# Designing a nanobody against a DUF1330 protein

The target, a DUF1330 domain-containing protein from Myxococcota: MAETTLVVTARPNPEAMDSVKAYLGGVQPLLVEAGGQIVKRLQVQDVMSGDAPYRMVLVMDFADDGALKAMLRSDAYQALVPHRDRGFASMDICLASGM

The starting nanobody: QVQLVESGGGLVQAGGSLRLSCAASGSTISYYTMGWYRQAPGKQREVVATSTDGGTTNYADSVKGRFTISRDNDKNTVDLQMNNLKPEDTADYYCRATATVGGRTLFDYWGQGTQVTVSS

This is the structural model for those sequences.
């Protein structure tokens, strides 16, 4: 069975907490409805080496990437994109191979 | 960057009053939980009062009825009115701003503190 792992790294903008809250509140149910299971939700406490531009990491497993990719293209997700762009100084959304 | 600057501390006689103020910059406080904390010499820092972004206030039992937290989102300040002060209120007082989403704190800022000394 082919599995897909979603890895998101992000740096929230402390000056746009309304947009941060809107995006995170809106995207969580979409990820769950797409069949995601949270592996880890992490906040960077210290950077021990390198420049690490992010402060948040989300890792979620999906049985396959079909529903996830459909969700990312959906009108519901696209409505969150303005909040994402205002709320986060950076966000990288990656699909990775699981074992 | 969010920065917090406290003012209004000083020396006061027991039974007196002081008003502490915390001026925030770098963001509006309207989406932050604001709080006042204190640390007496040789003790752990403790919460005194909080004001959530939803308008809920909470107080430590030791200060209820004597202290009042108030926020002014337009002036971007949070104040602590301290009445009927006691020697045990002597401490460094700190302003704190936290932003929490889904039960997790994303940002956590502290001011530099202001000293309050209550003499008997």
């Amino acid at each position: 069975m082919a599995e897909t792992t979603l890895v998101v790294t992000a740096r929230p903008n402390p000056e746009a907490m309304d947009s941060v809250k809107a995006y995170l509140g809106g995207v969580q149910p979409l990820l769950v409805e797409a069949g995601g299971q949270i592996v880890k939700r992490l906040q960077v406490q210290d950077v021990m080496s390198g420049d690490a531009p992010y402060r948040m990491v989300l890792v979620m497993d999906f049985a396959d990437d079909g529903a996830l990719k459909a969700m990312l293209r959906s009108d519901a997700y696209q409505a969150l994109v303005p909040h994402r762009d205002r709320g986060f100084a950076s966000m990288d959304i990656c699909l990775a191979s699981g074992m | 960057q969010v920065q917090l600057v406290e003012s209004g501390g000083g020396l006061v006689q027991a039974g007196g009053s002081l008003r502490l103020s915390c001026a925030a910059s770098g963001s509006t406080i309207s989406y932050y939980t604001m709080g006042w904390y204190r640390q007496a010499p040789g003790k752990q820092r403790e919460v005194v009062a909080t004001s959530t972004d939803g308008g809920t206030t909470n107080y430590a039992d030791s200060v209820k009825g004597r202290f009042t937290i108030s926020r002014d989102n337009d002036k971007n300040t949070v104040d602590l009115q301290m009445n009927n002060l006691k020697p045990e209120d002597t401490a460094d007082y700190y302003c704190r701003a936290t932003a929490t989403v889904g039960g997790r704190t994303l940002f956590d800022y502290w001011g530099q503190g202001t000293q309050v000394t209550v003499s008997s």

The site combines helical residues (M17, D18, K21, L24, G25, Q28), strand residues (P12, I38, R41, Q43, M56) and loop residues (P14, E15) of the target. At the start, the binder's CDR1 loop lies along P14 to K21, CDR2 meets K21, and CDR3 stretches from helix to strands. Numbering is sequential along each chain, with no antibody scheme, and every substitution is in the binder.

Nothing here is measured: all structures and outcomes are computed predictions.

## 1. G26->L, Y31->W, Y32->R

In CDR1, G26 grazes the target's E15. Y31 packs on D18 and makes a backbone hydrogen bond to K21, while Y32 rests on M17 and hydrogen-bonds to the P14 backbone.

This mutant is dropped, as it is predicted to bind far worse. No reliable pose emerges. A charged arginine may sit poorly against M17, or tryptophan may crowd the helix.

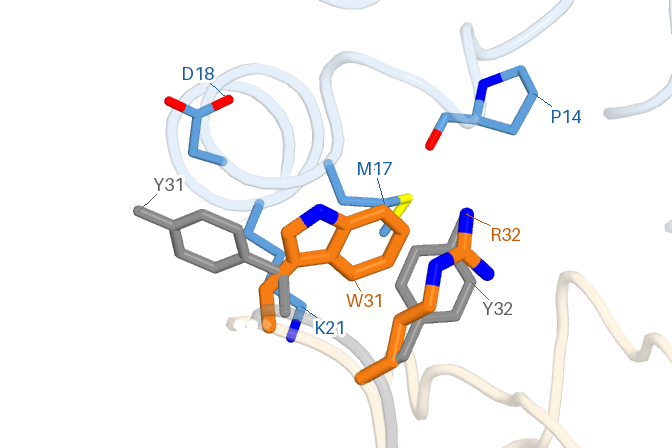
Y31->W and Y32->R on the earlier pose, with old side chains gray, new ones orange, and target residues P14, M17, D18 and K21 blue. In every panel, a dashed line is a polar contact in that particular model; some don't hold up in repeat predictions, and the text doesn't count them.

## 2. A99->I, F107->L

In CDR3, A99 touches the target's M17, and F107 covers P12, N13, P14 and M17.

The pair is predicted to strengthen binding, and this becomes the running best. The pose shifts: I99 meets K21, and L107 contacts P12, M17, Q43 and M56. The binder's L106 gains L24 and R41, and Y31 bonds to the E15 backbone, while Y32 and T105 lose hydrogen bonds and V101 leaves L24. Redistributing nonpolar bulk plausibly seats CDR3 better.

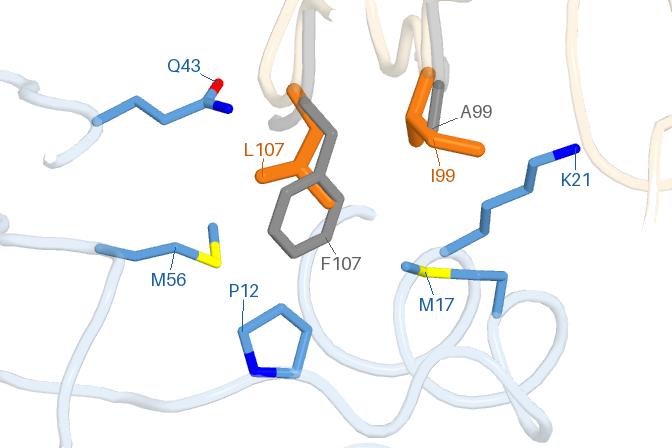
F107->L and A99->I, with the old binder on the new pose, near target P12, M17, K21 and M56.

## 3. Y31->V, I99->V, R104->M

Y31 now packs on the target's E15 and M17, with hydrogen bonds to E15 and K21. I99 leans on K21, and R104 lies against the like-charged R41.

By prediction, these substitutions probably impair binding severely. The model finds no convincing placement. Shrinking two side chains along the same helix may cost more than removing a charge repulsion repays.

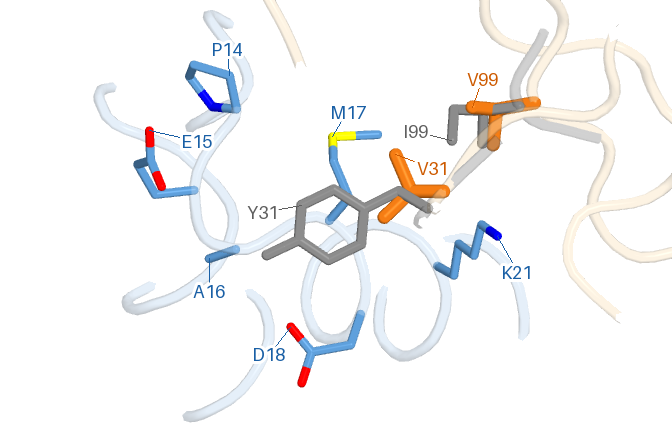
Y31->V and I99->V beside target E15, M17, D18 and K21.

## 4. L106->E, L107->N, Y109->L

L106 packs on the target's L24 and R41, and L107 on P12, M17, Q43 and M56. Y109 only brushes M17 and Q43.

The predicted interaction suffers badly, and the pose becomes uncertain. Glutamate and asparagine are costly to remove from water, so they probably make poor covers for this largely nonpolar patch.

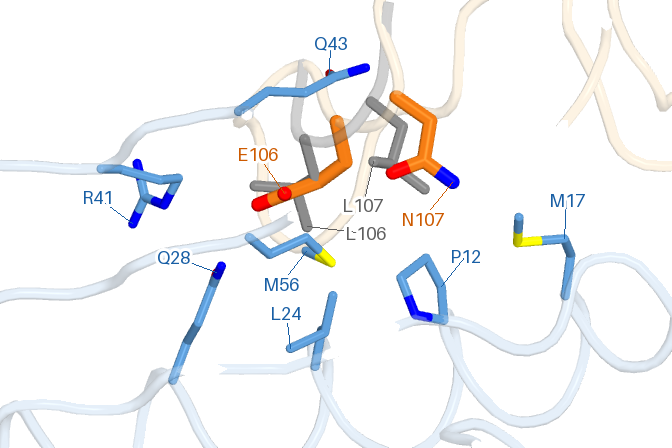
L107->N and L106->E on the earlier pose, near target M17, L24, R41 and M56.

## 5. G26->L, D53->L, V101->I

G26 skims the target's P14. D53, in CDR2, forms a salt bridge with K21, and V101 packs on that same lysine.

This mutant is discarded, with much weaker binding expected. It has no trustworthy pose. Leucine cannot pair with the lysine's charge, which is a likely cost, though the other substitutions may contribute.

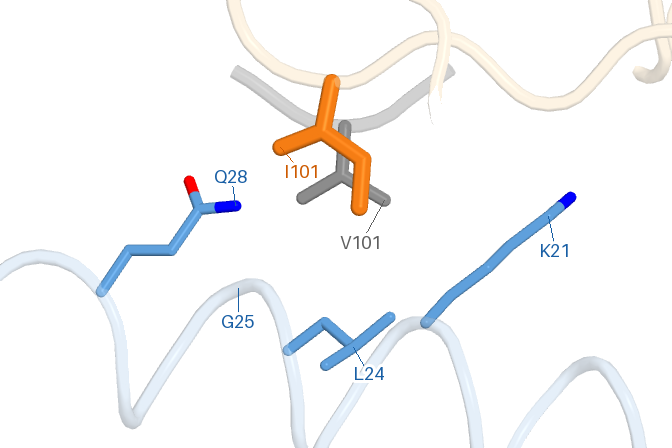
V101->I on the earlier pose, beside target K21, L24, G25 and Q28.

## 6. Y31->V, I99->T, L107->I

Y31 contacts the target's E15, M17 and K21, I99 contacts K21, and L107 spans P12, M17, Q43 and M56.

The computed effect is to weaken binding greatly, leaving no settled pose. Threonine makes position 99 smaller and more polar, and isoleucine branches closer to the backbone than leucine does. Either could disturb the fit of CDR3.

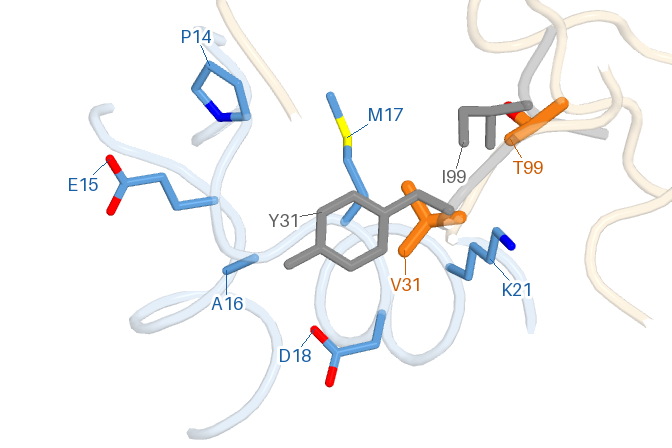
Y31->V and I99->T on the earlier pose, near target E15, M17, D18 and K21.

## 7. Y31->P, D53->S, L107->P

Y31 and D53 both engage the target's K21, through a backbone hydrogen bond and a salt bridge respectively. L107 sits between M17 and the strands.

The model suggests that these substitutions impair binding heavily, and it cannot place the binder with confidence. Proline restricts the backbone and removes its amide hydrogen, so two loops may be distorted just as the salt bridge is removed.

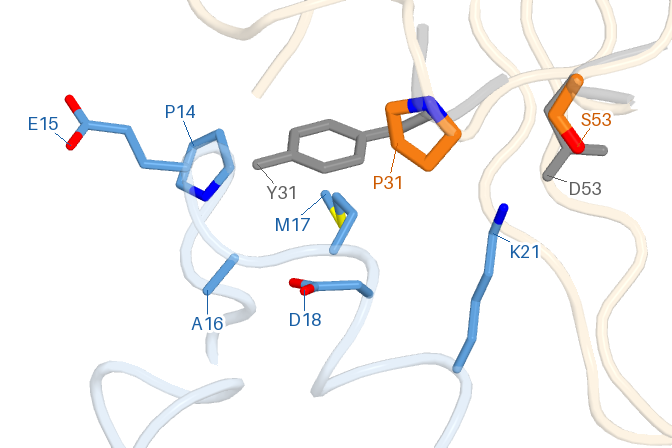
Y31->P and D53->S on the earlier pose, near target E15, M17 and K21.

## 8. G26->R, Y31->V, D108->V

G26 lies at the edge of the target's P14, and Y31 touches E15, M17 and K21. D108 makes a backbone hydrogen bond to Q43.

The predicted interaction benefits greatly, and all three substitutions enter the running best. V31 packs on M17 and D18, both backbone bonds survive, and R26 only grazes P14 and E15. The binder's L107 loses P12 and M17.

These contacts do not explain so large a gain, although a more positive binder may suit the acidic E15 and D18. Y31->V also appears in mutants 3 and 6, so those losses may stem from its companions.

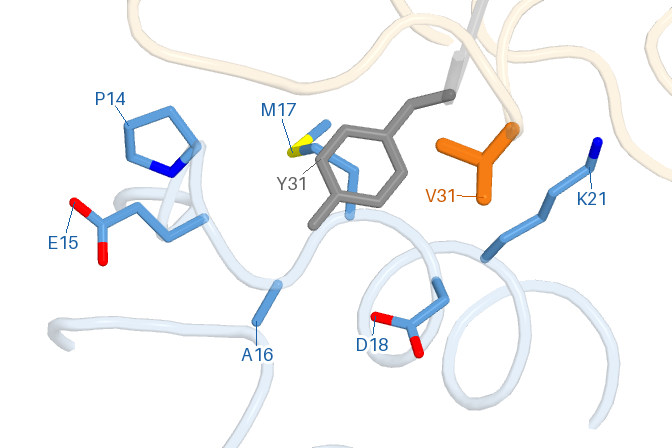
Y31->V beside target E15, M17, D18 and K21.

## 9. S27->T, S30->R, Y32->F

S27 packs on the target's P14 and hydrogen-bonds to its backbone. S30 has no steady contact, and Y32 rests on M17.

This mutant brings no clear gain or loss in predicted binding, so the running best stands. T27 and F32 reproduce the old contacts, and R30 finds no partner. Elsewhere, V101 gains G25, and L107 and Y109 gain M17 as I99 loses it. Threonine keeps the hydroxyl and phenylalanine the ring, probably the parts that matter.

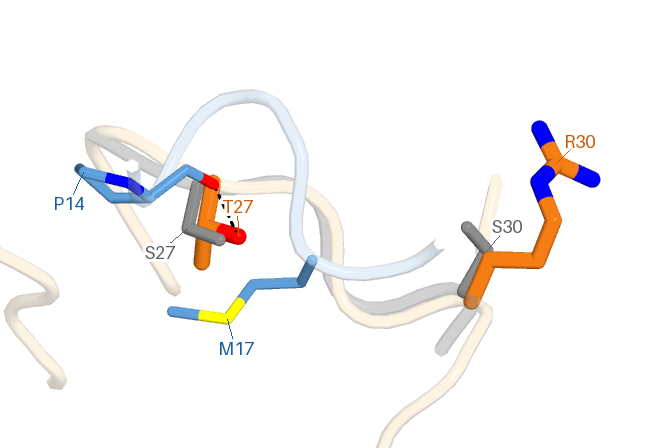
S27->T and S30->R, shown with target P14 and M17.

## 10. I99->R, L106->P, Y109->G

I99 packs on the target's M17 and K21, and L106 on L24 and R41. Y109 lightly touches P12, M17 and Q43.

Together the substitutions are expected to weaken binding sharply. No dependable pose remains. Arginine brings positive charge beside K21, while proline and glycine may reshape CDR3.

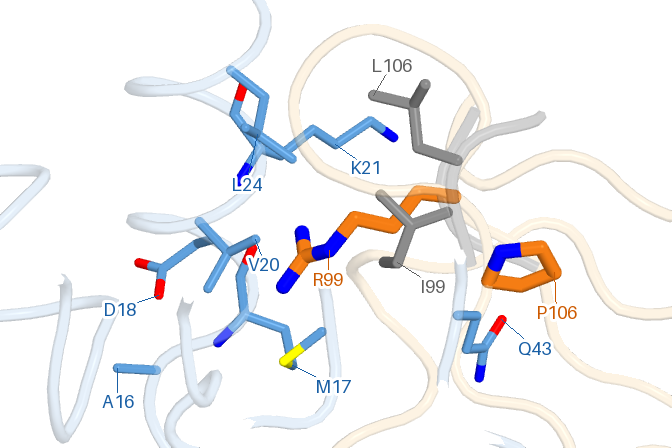
L106->P and I99->R on the earlier pose, near target M17, K21, L24 and Q43.

## 11. D53->N, I99->F, L106->V

D53 pairs with the target's K21, I99 lies on M17 and K21, and L106 bridges L24 and R41.

In the model, this set probably impairs binding severely, and the binder's position is unresolved. Asparagine lacks the charge, phenylalanine may be too bulky, and valine may be too short. Their effects cannot be separated.

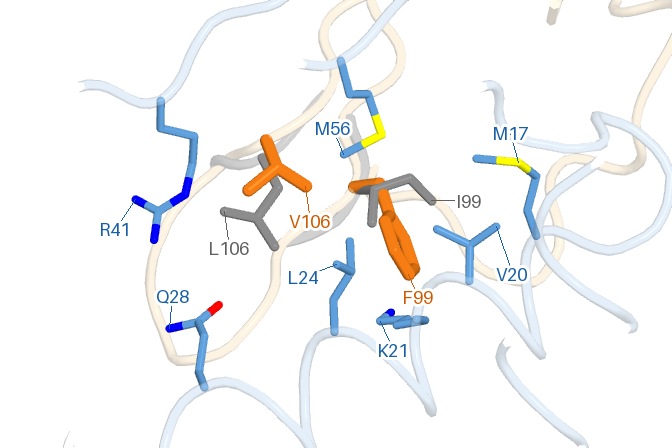
I99->F and L106->V on the earlier pose, near target M17, K21, L24 and R41.

## 12. D53->N, Y109->W

D53 holds the salt bridge to the target's K21, while Y109 skirts P12, M17 and Q43.

The computed interaction suffers greatly. N53 makes only glancing contact with K21, and W109 stays peripheral, near M17 and Q43. Since asparagine is about the size of aspartate, the missing charge is the likeliest cause, though tryptophan cannot be excluded.

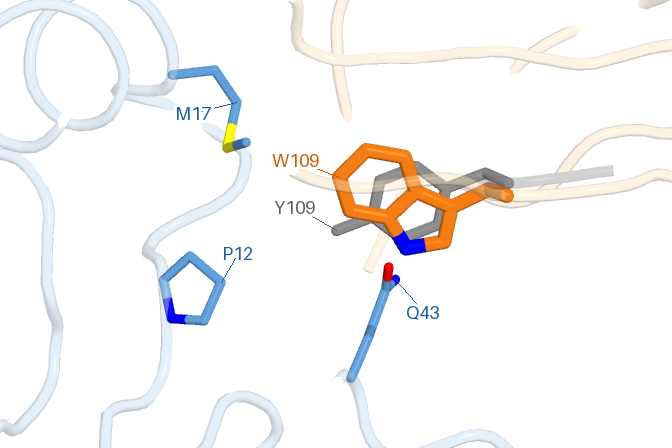
Y109->W beside target P12, M17 and Q43.

## 13. T100->S, L107->F, V108->I

T100 grazes the target's K21, L107 packs on Q43 and M56, and V108 bonds to Q43 through the backbone.

This mutant is set aside, being predicted to bind worse. S100 and I108 keep the old contacts. F107 leaves Q43 but touches P12, M17, V20, L24 and M56, and the binder's V101 regains L24. Broader contact need not mean a better fit: the ring may strain the packing, which would agree with mutant 2.

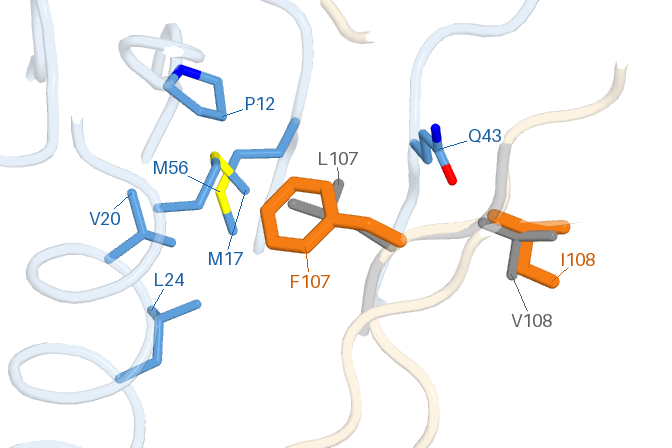
L107->F and V108->I among target P12, M17, V20, L24, Q43 and M56.

## 14. V31->L, N58->T, R104->M

V31 packs on the target's M17 and D18, with a backbone bond to K21. N58 has no lasting contact, and R104 just reaches Q28.

The modelled effect is to weaken binding. L31 keeps the same partners, T58 remains out of contact, and M104 brushes Q28 and R41. The contacts offer no clear explanation.

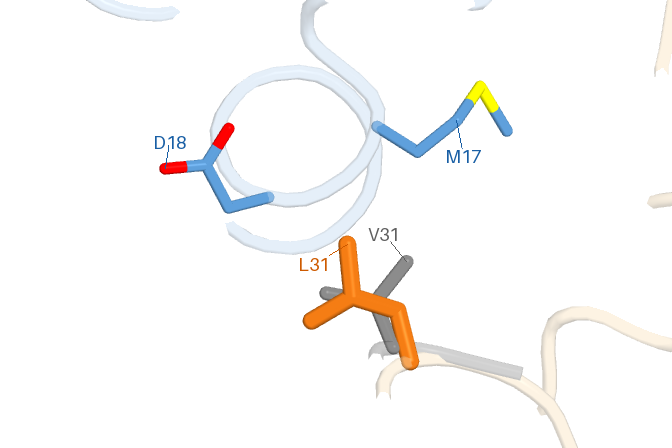
V31->L beside target M17 and D18.

## 15. S27->T, Y32->F, L106->H

S27 engages the target's P14, Y32 covers M17, and L106 packs on L24 and R41.

These substitutions probably improve binding, according to the model, and all join the running best. T27 and F32 preserve their contacts, while H106 packs on L24 and hydrogen-bonds to Q28. The binder's V31 adds packing on K21, R104 packs on R41, and T105 makes a backbone bond to R41.

Mutant 9 carries the same two CDR1 substitutions, alongside S30->R, without a gain. That points to histidine, whose ring can both cover a nonpolar surface and bond to a polar neighbor.

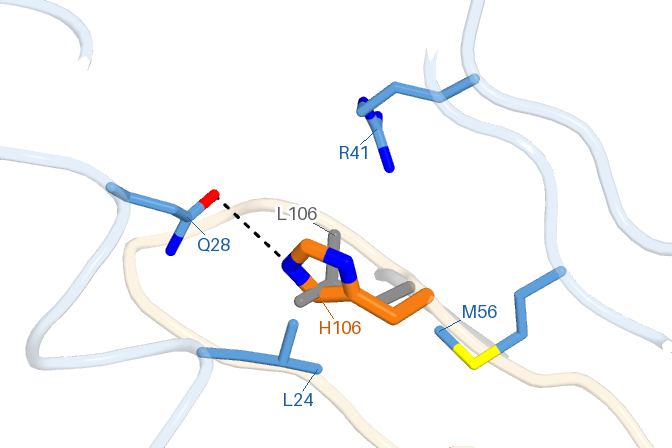
L106->H among target L24, Q28, R41 and M56.

## 16. D53->Y, I99->N, R104->E

D53 pairs with the target's K21, I99 packs on M17 and K21, and R104 lies against R41, a like charge.

The predicted interaction suffers badly, with no credible pose. Glutamate might complement R41, but any benefit is probably swamped by removing both the salt bridge and the nonpolar packing at K21.

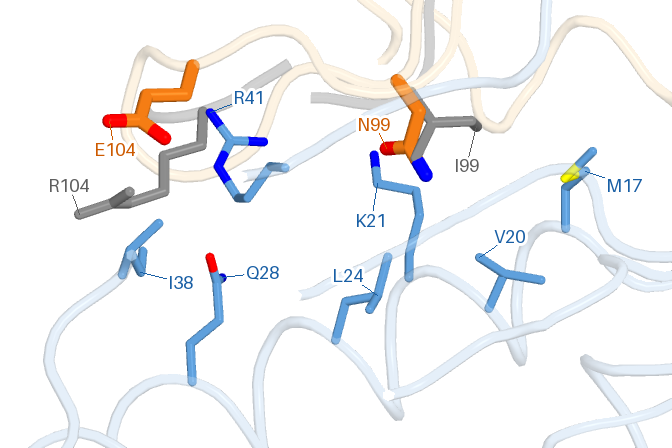
I99->N and R104->E on the earlier pose, near target M17, K21, Q28 and R41.

## 17. V31->T, F32->Y, V108->D

V31 packs on the target's M17, D18 and K21, F32 rests on M17, and V108 has its backbone bond to Q43.

This mutant is dropped, with far poorer binding predicted and no firm pose. All three positions become more polar, which may disfavor burial. Y32 and D108 both occur in earlier designs that dock, so their effects may depend on context.

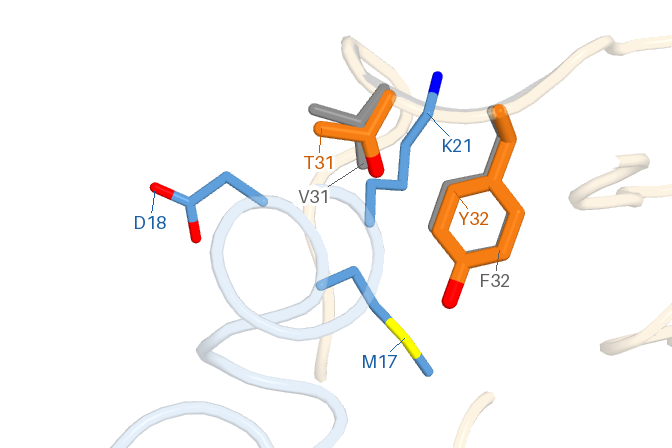
V31->T and F32->Y on the earlier pose, beside target M17, D18 and K21.

## 18. T27->V, F32->Y

T27 packs on the target's P14 and hydrogen-bonds to its backbone. F32 lies on M17.

The pair is computed to weaken binding drastically, and the pose is again uncertain. Valine matches threonine's shape but lacks the hydroxyl that probably anchors it to P14. However, F32->Y is shared with mutant 17 and may also contribute.

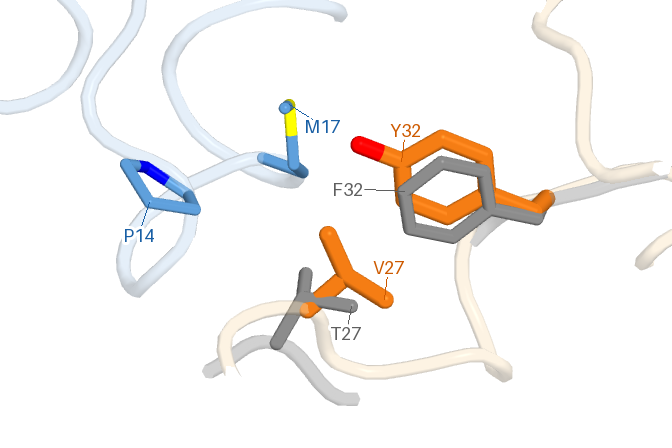
T27->V and F32->Y on the earlier pose, beside target P14 and M17.

## What the predictions favor

The best design overall is mutant 15: QVQLVESGGGLVQAGGSLRLSCAASRTTISVFTMGWYRQAPGKQREVVATSTDGGTTNYADSVKGRFTISRDNDKNTVDLQMNNLKPEDTADYYCRATITVGGRTHLVYWGQGTQVTVSS

It carries G26->R, S27->T, Y31->V, Y32->F, A99->I, L106->H, F107->L and D108->V. Its modelled interface is confident, and it is predicted to bind far better than the start.

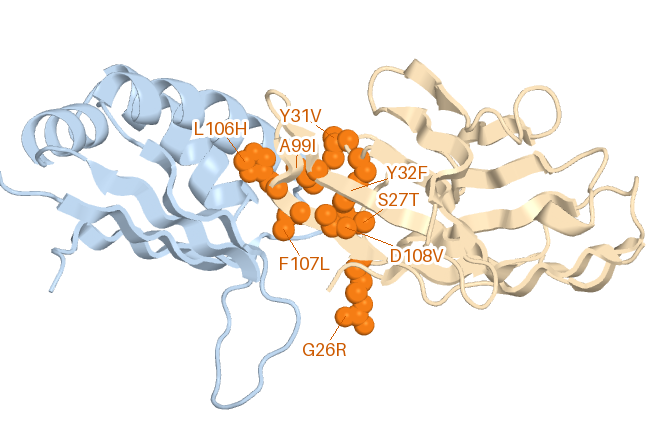
The final complex, with the target pale blue, the binder pale orange, and side chains that differ from the start as orange spheres.

Because substitutions always come in groups, each preference is an inference. The predictions favor a binder built around the target's M17 and K21. Aspartate at binder position 53 pairs with the lysine's charge, while V31, I99 and V101 pack against it. V31, I99, L107 and the rings at 32 and 109 surround M17.

At one edge, a small hydroxyl-bearing residue at 27 suits the target's P14 backbone. At the other, histidine at 106 serves both L24 and Q28. Leucine at 107 reaches M56, and the binder's 105 and 108 make backbone hydrogen bonds to R41 and Q43.

The predictions disfavor removing the charge at 53, placing polar or bulky side chains at 99 or 107, and putting proline in the contact loops. They also give no support to replacing R104, despite its like-charged neighbor on the target.